# Nanobody substitutions against a DUF1492 protein

The target is a DUF1492 domain-containing protein from Eubacteriales.

Target sequence: MESAILDIIELENEISKDVVELVALKKEIVEVIKQVGNTEYQTLLEERYLCFITWEQIAVDMGYELRYIHKLHGKALEEVKVPASYEGGHEMT

Starting nanobody, numbered sequentially along the chain: EVQLVESGGGLVQAGDSLRLSCTASGRTSALLTAAWFRQAPGKEREFVSVILLIGGRTDYADSVRGRFSISADSAKNTVYLQMNSLKPEDTAVYYCAVVNELGYGGDEVRRNVDHWGQGTQVTVSS

The predicted pose of the binder on its target:
């Protein structure tokens, strides 16, 4: 019975940590997308990586064939500026 | 179009270290998410490590956590795997992979692999 209260506290701590990590990741992705100057590339990246829309639905939303959406995605990623990386990075939970 | 070249494999003894490298060439899009997988004889290819250059986040399989370290040099389009305290069970062909996403870890990494390298053999003798 006492373990149920401790389990709830541990779960709450895990949820809080996960939320903090998701917010940080979302902020990083938003900043990367803002640096992309092309509006069409931004729209594609926002739909895919902030709204989690499938490639098929992105093609419908933007009015393109699926093959062209994948081409556009590759071009959009070329405009992404990557910050300097450190050896080891931050380990995810 | 994208070519991944792994190097640094070899035959070592238990307890030794190796550093694997993987350089992307051809289409020089930035390495946004890169991973290492390995395949031992008779086993399925298994996840080893992933790095997401956006945010600088890494993840590792439990079997290598604390012993292996993934890193990248985005200016050189190169990802590295530092393997310390090698064990005979680390013997495998190690594959570099480009993941066509801004990044998620674990099983999602394998599903989103866009391109695989040819592999480099690591053999750890006792």
């Amino acid at each position: 019975m006492e373990s149920a209260i401790l389990d709830i506290i541990e779960l709450e701590n895990e949820i809080s940590k996960d939320v903090v990590e998701l917010v940080a990741l979302k902020k990083e992705i938003v900043e990367v997308i803002k640096q992309v100057g092309n509006t069409e590339y931004q729209t594609l990246l926002e739909e895919r990586y902030l709204c989690f829309i499938t490639w098929e639905q992105i093609a419908v939303d933007m009015g393109y064939e699926l093959r062209y959406i994948h081409k556009l995605h590759g071009k959009a990623l070329e405009e992404v500026k990557v910050p300097a990386s450190y050896e080891g990075g931050h380990e995810m939970t | 179009e994208v070519q991944l070249v792994e190097s640094g494999g070899g035959l070592v003894q238990a307890g030794d270290s190796l550093r694997l490298s993987c350089t992307a060439s051809g289409r020089t899009s930035a390495l946004l998410t890169a991973a290492w997988f390995r395949q031992a004889p008779g086993k399925e290819r298994e996840f080893v490590s992933v790095i997401l250059l956006i945010g600088g986040r890494t993840d590792y399989a439990d079997s290598v956590r604390g012993r292996f370290s993934i890193s990248a040099d985005s200016a050189k389009n190169t990802v590295y795997l530092q393997m310390n305290s090698l064990k005979p069970e680390d013997t495998a062909v190690y594959y570099c992979a480009v993941v066509n996403e801004l990044g998620y870890g674990g099983d999602e990494v394998r599903r989103n692999v866009d391109h695989w390298g040819q592999g480099t053999q690591v053999t750890v003798s006792s």

All structures and binding outcomes here are a model's best guesses, computed rather than measured.

## CDR2 and CDR3

What happens when the binder changes threonine 58 to isoleucine and aspartate 59 to tyrosine in CDR2, and tyrosine 104 to arginine in CDR3?

The variant is predicted to bind worse, so the starting design remains the baseline. Neither is placed reliably on the target, leaving no contacts to explain the difference.

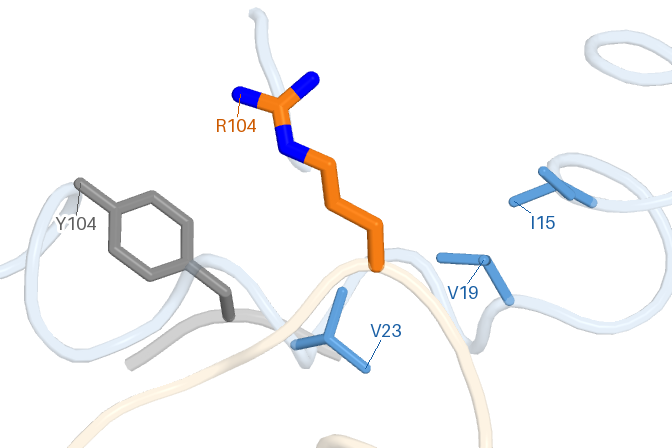
Tyrosine 104 to arginine near target Ile15, Val19 and Val23, with old side chains gray, new ones orange and target residues blue. In every panel, a dashed line is a polar contact in that particular model; the text counts only contacts that most of the models share.

What about glycine 56 to asparagine and threonine 58 to histidine, both in CDR2?

This pair is predicted to bind better and becomes the baseline. A credible pose appears: Asn56 rests against target Tyr86 and Gly89, while His58 meets target His90 and Glu91 and hydrogen bonds to the latter's backbone. Polar side chains plausibly suit this loop's exposed backbone.

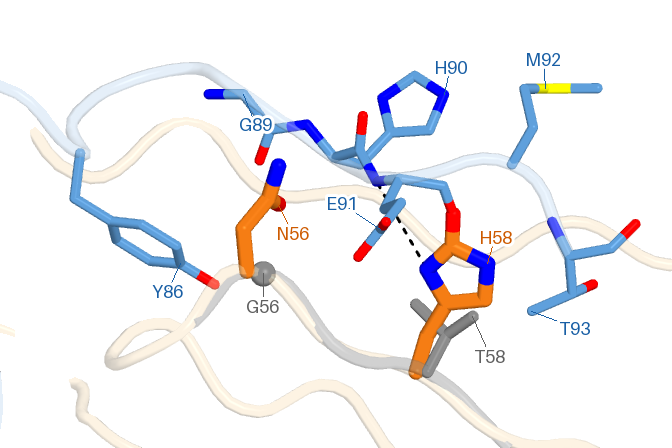
Glycine 56 to asparagine and threonine 58 to histidine beside target Tyr86, Gly89, His90 and Glu91.

How does leucine 53 to arginine in CDR2 fare with glycine 103 to isoleucine and tyrosine 104 to leucine in CDR3?

The trio comes out ahead in the prediction and is kept. Position 53 trades contacts with target Val82 and Tyr86 for a hydrogen bond to the backbone of target Pro83. Ile103 lies against target Ile29 and Tyr49, perhaps taking over hydrophobic surface that Tyr104 covered, while Leu104 only grazes target Met92. The binder's Glu101 also gains a salt bridge to target Arg48.

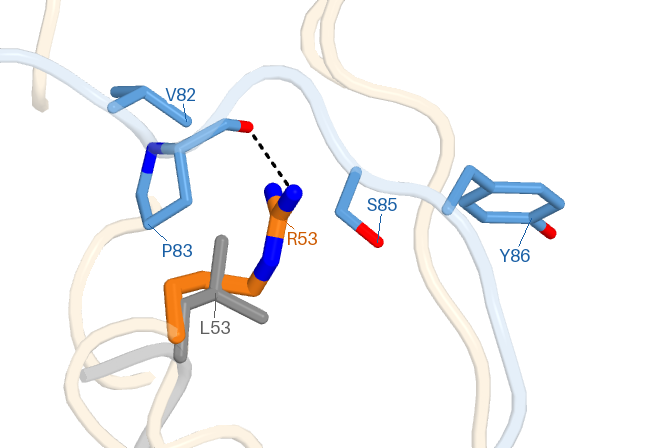
Leucine 53 to arginine beside target Val82, Pro83, Ser85 and Tyr86.

## The target's helical face and adjoining loop

What follows from arginine 27 to lysine in CDR1 and glutamate 101 to proline in CDR3?

Binding is predicted to be weaker, and the baseline stands. The pose shifts, and Lys27 scarcely reaches target Glu78, with which arginine formed a salt bridge. Pro101 sits against target Tyr49 and Phe52 but gives up glutamate's salt bridge to target Arg48 and hydrogen bond to Tyr49. Losing both charge pairs may be the cost.

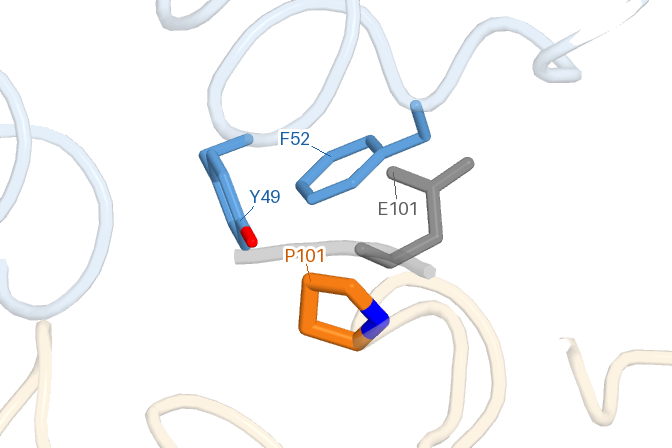
Glutamate 101 to proline beside target Tyr49 and Phe52.

Suppose glutamate 101 to proline comes instead with aspartate 59 to alanine and asparagine 100 to leucine?

This combination is predicted to boost binding and becomes the baseline. Ala59 removes a negative charge close to target Glu91. Asn100 made only glancing contacts, whereas Leu100 lies against target Arg48, Tyr49 and Phe52, and Pro101 meets target Ile29 and Tyr49. Less repulsion and more nonpolar contact may offset the lost salt bridge. Proline appears in both this round and the previous one, so its own contribution is unclear.

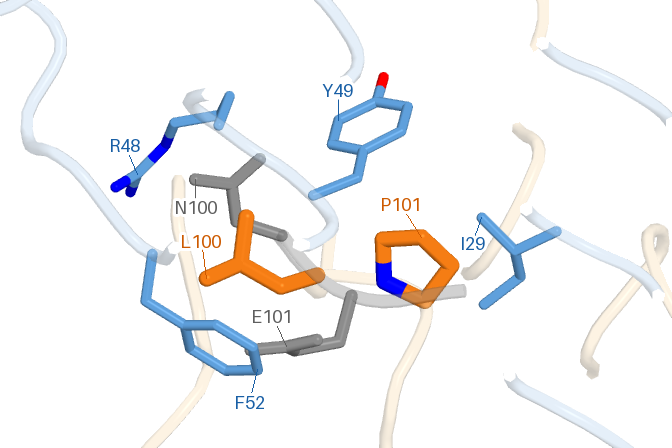
Asparagine 100 to leucine and glutamate 101 to proline beside target Ile29, Arg48, Tyr49 and Phe52.

What is the effect of isoleucine 54 to tryptophan, arginine 57 to asparagine and leucine 100 to arginine?

They are predicted to be very damaging and are dropped, with no reliable pose left. Ile54 fitted against target Glu28, Ile29 and Val32, where tryptophan may be too bulky. Asparagine cannot keep Arg57's salt bridge to target Glu28, and Arg100 would bring a positive charge toward target Arg48.

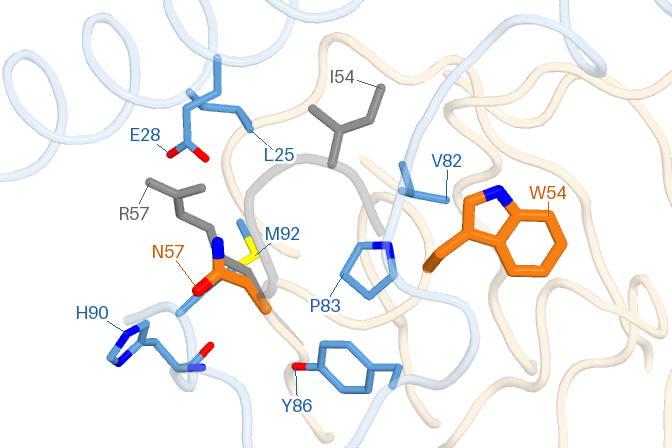
Isoleucine 54 to tryptophan and arginine 57 to asparagine near target Leu25, Glu28, Val82 and Tyr86.

Within CDR3, what about leucine 100 to glycine, proline 101 to isoleucine and leucine 102 to serine?

The variant falls far behind in the prediction, loses its defined pose and is discarded. Leu102 covered target Leu22, Leu25, Lys26, Ile29 and Phe52, next to the patch held by Leu100 and Pro101. Glycine and serine offer little nonpolar surface, and replacing proline may loosen the loop.

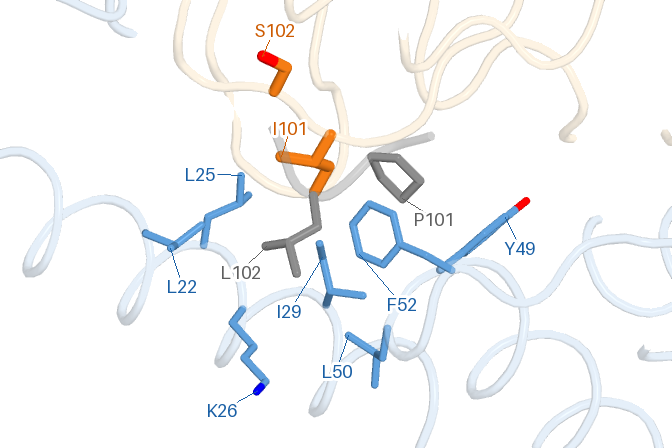
Proline 101 to isoleucine and leucine 102 to serine near target Leu25, Ile29, Tyr49 and Phe52.

Within CDR2, what about isoleucine 51 to alanine, glycine 55 to serine and asparagine 56 to aspartate?

Binding is predicted to be much worse, with no trustworthy pose, so the baseline stays. Ile51 and Asn56 both leaned on target Tyr86, and Asn56 made a backbone hydrogen bond with target His90. Alanine may leave a gap, while aspartate adds charge near an already acidic loop. Gly55 had little contact to lose.

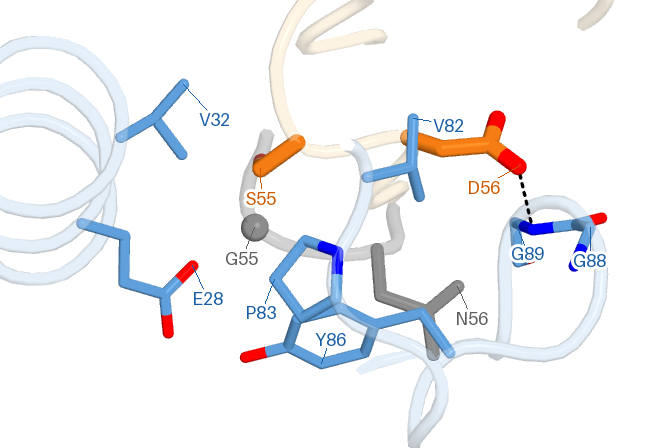
Glycine 55 to serine and asparagine 56 to aspartate near target Glu28, Tyr86, Gly88 and Gly89.

How do arginine 27 to glutamine and serine 29 to leucine in CDR1 combine with leucine 102 to isoleucine?

The design is predicted to bind more tightly, and all three carry forward. Position 27 moves from target His70 and Lys71 to Gly74 and Leu77, perhaps helped by shedding a positive charge near lysine. Position 29 exchanges target Leu77 for the hydrophobic Val80 and Val82. Ile102 retains only target Phe52 from leucine's broad patch, so the gain may come from CDR1.

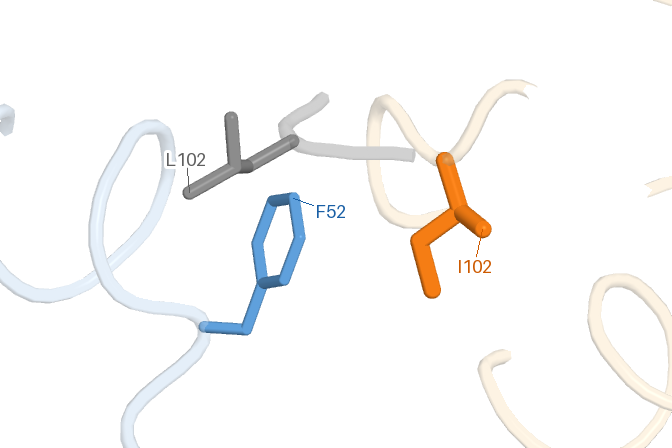
Leucine 102 to isoleucine beside target Phe52.

What if glycine 55 to alanine accompanies the reverse substitution, isoleucine 102 to leucine?

The pair is predicted to be advantageous and becomes the baseline. Leu102 again reaches target Leu25, Lys26 and Ile29 as well as Phe52, suggesting that leucine's shape fits here better than isoleucine's. Ala55, like glycine, only brushes target Leu25, Glu28 and Ile29. The contacts point to position 102, though neither substitution is tested alone.

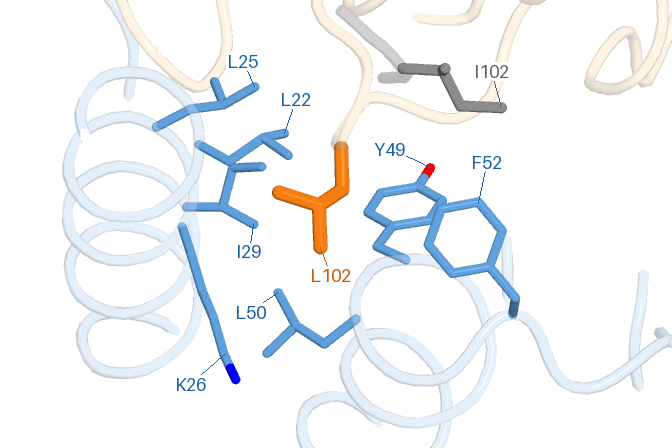
Isoleucine 102 to leucine among target Leu25, Lys26, Ile29 and Phe52.

## Around target Pro83 and the neighboring helices

What comes of arginine 53 to threonine and isoleucine 54 to tyrosine, with aspartate 114 to serine in CDR3?

They are predicted to diminish binding sharply and are not kept. The model finds no convincing pose. Threonine may be too short for Arg53's hydrogen bond to target Pro83, and tyrosine may crowd Ile54's site on target Ile29, Val32 and Tyr49. Serine cannot preserve the salt bridge to target Arg48 made by Asp114, which also hydrogen bonded to target Trp55.

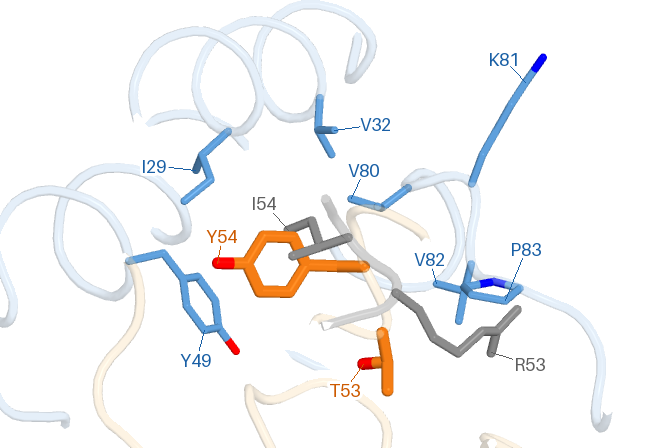
Arginine 53 to threonine and isoleucine 54 to tyrosine near target Ile29, Val32, Tyr49 and Pro83.

How does leucine 32 to tyrosine in CDR1 fare with arginine 53 to isoleucine and asparagine 112 to histidine in CDR3?

The variant is predicted to bind far more weakly, lacks a settled pose and is dropped. Leu32 nestled against target Val80 and Val82, where a larger ring may not fit. Isoleucine's side chain cannot hydrogen bond to target Pro83. Asn112 only skimmed target Phe52, so its contacts explain little.

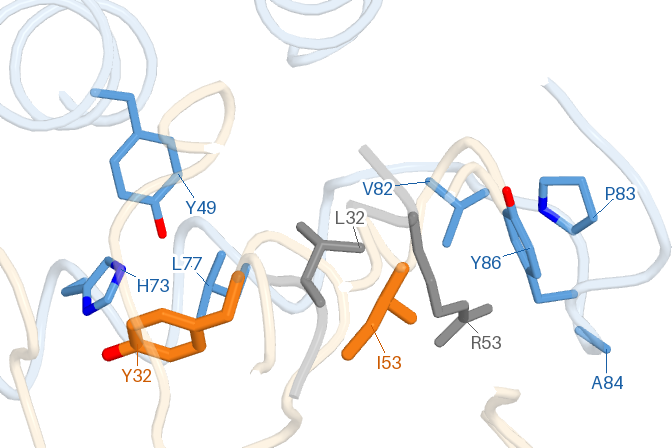
Leucine 32 to tyrosine and arginine 53 to isoleucine near target Leu77, Val82 and Pro83.

What if leucine 32 to tyrosine is paired with leucine 100 to tyrosine?

This pair also comes out far behind in the prediction, without a reliable pose, and the baseline holds. Arg53 is intact here, which points to trouble with at least one tyrosine. The leucines sat against target Val80 and Val82, and Arg48 and Phe52, respectively, and either site may lack room.

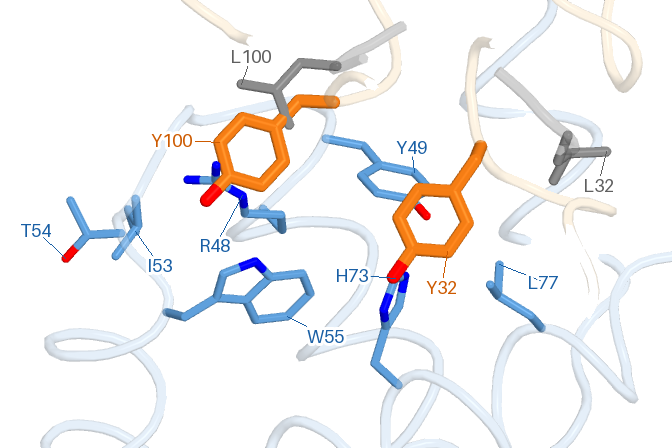
Leucine 32 to tyrosine and leucine 100 to tyrosine near target Arg48, Tyr49, His73 and Leu77.

And leucine 32 to tyrosine with arginine 53 to glutamate?

Predicted binding is again much worse, and the pair is discarded. No dependable pose remains. Charged glutamate cannot donate a hydrogen bond to the backbone of target Pro83. Tyr32, replacing the leucine on target Val80 and Val82, is common to three poor variants, which makes it suspect without isolating it.

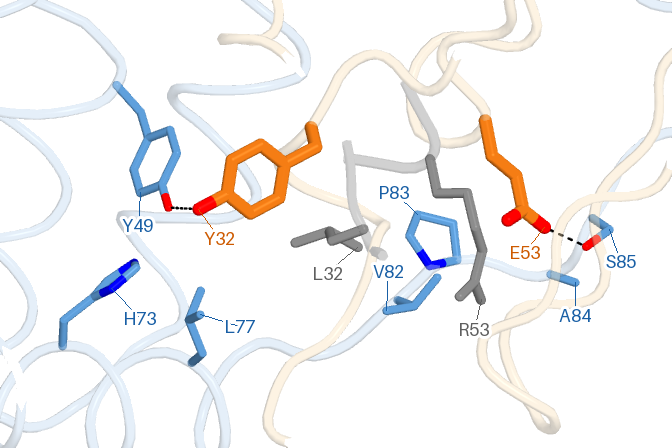
Leucine 32 to tyrosine and arginine 53 to glutamate near target Leu77, Val82 and Pro83.

What about arginine 53 to phenylalanine and isoleucine 103 to tryptophan?

They are predicted to be strongly damaging, so the baseline is unchanged, although a pose survives. Phe53 touches target Val82, Pro83, Ser85 and Tyr86 but loses arginine's hydrogen bond. Trp103 rests on target Met92, which isoleucine only grazed. Elsewhere, binder Gln27 loses target Gly74 and binder Ile54 loses target Tyr49. These changes do not fully explain so large a drop.

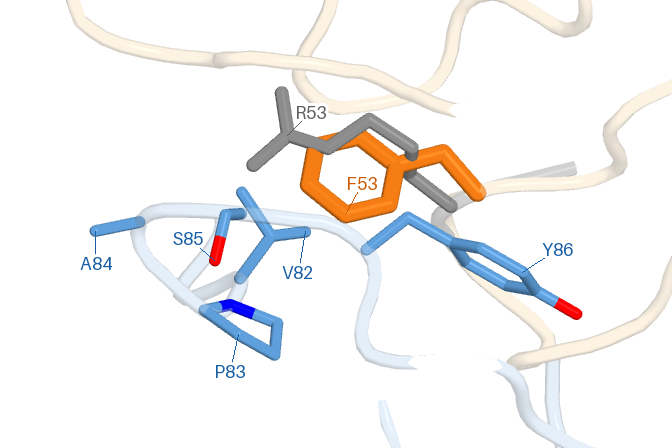
Arginine 53 to phenylalanine beside target Val82, Pro83, Ser85 and Tyr86.

What results from leucine 32 to methionine, arginine 53 to valine and leucine 104 to tyrosine?

The variant is predicted to bind far worse and is set aside, with its placement uncertain. Valine removes the side-chain hydrogen bond to target Pro83, and flexible methionine may fit target Val80 and Val82 less well. Leu104 now lies against target Asp18, Glu21 and Leu22 in the baseline, where tyrosine could crowd the helix, though earlier poses accommodated it.

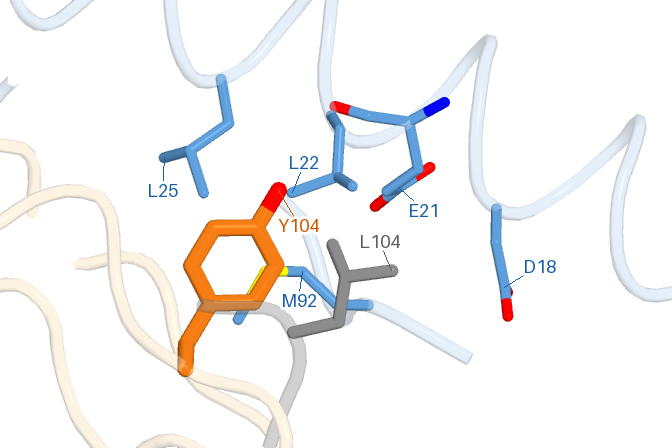
Leucine 104 to tyrosine near target Asp18, Glu21, Leu22 and Leu25.

## The whole interface

The best design is the baseline from round 10. It is predicted to bind far better than the start and has a confidently modelled interface.

Its sequence: EVQLVESGGGLVQAGDSLRLSCTASGQTLALLTAAWFRQAPGKEREFVSVILRIANRHAYADSVRGRFSISADSAKNTVYLQMNSLKPEDTAVYYCAVVLPLILGGDEVRRNVDHWGQGTQVTVSS

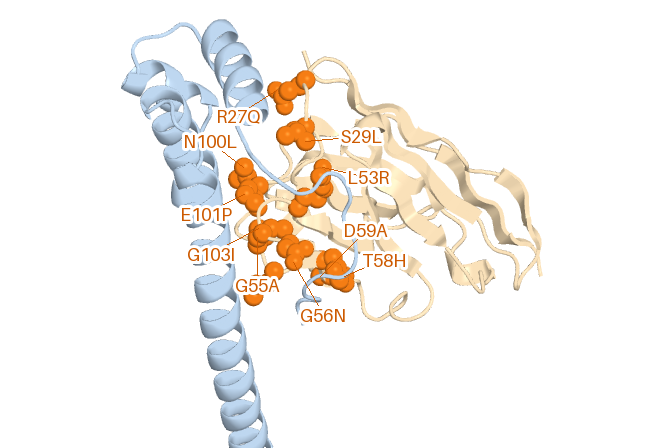
The final complex, with the target pale blue, the binder pale orange and side chains that differ from the start as orange spheres.

The predictions favor medium-sized nonpolar side chains against the target's helical face. Binder Leu100, Pro101, Leu102 and Ile54 together cover target Leu25, Ile29, Val32, Tyr49 and Phe52, with Leu104 on Leu22 and Asp114 pairing with Arg48. In CDR1, they favor Gln27 and Leu29 against target Leu77, and Leu32 against target Val80 and Val82.

Along the target's loop, they favor hydrogen bonding. Binder Arg53 reaches the backbone of target Pro83, while Asn56, Arg57 and His58 bond through their backbones to the stretch from target Tyr86 to Met92. Small, neutral Ala59 sits near target Glu91, which pairs with the binder's framework Arg65.

The predictions disfavor large aromatic rings at binder positions 32, 54 and 100, glycine or arginine at 100, serine at 102, acidic residues at 56 and 59, and replacing Arg53. Every round changes several residues, so these preferences are inferred from combinations.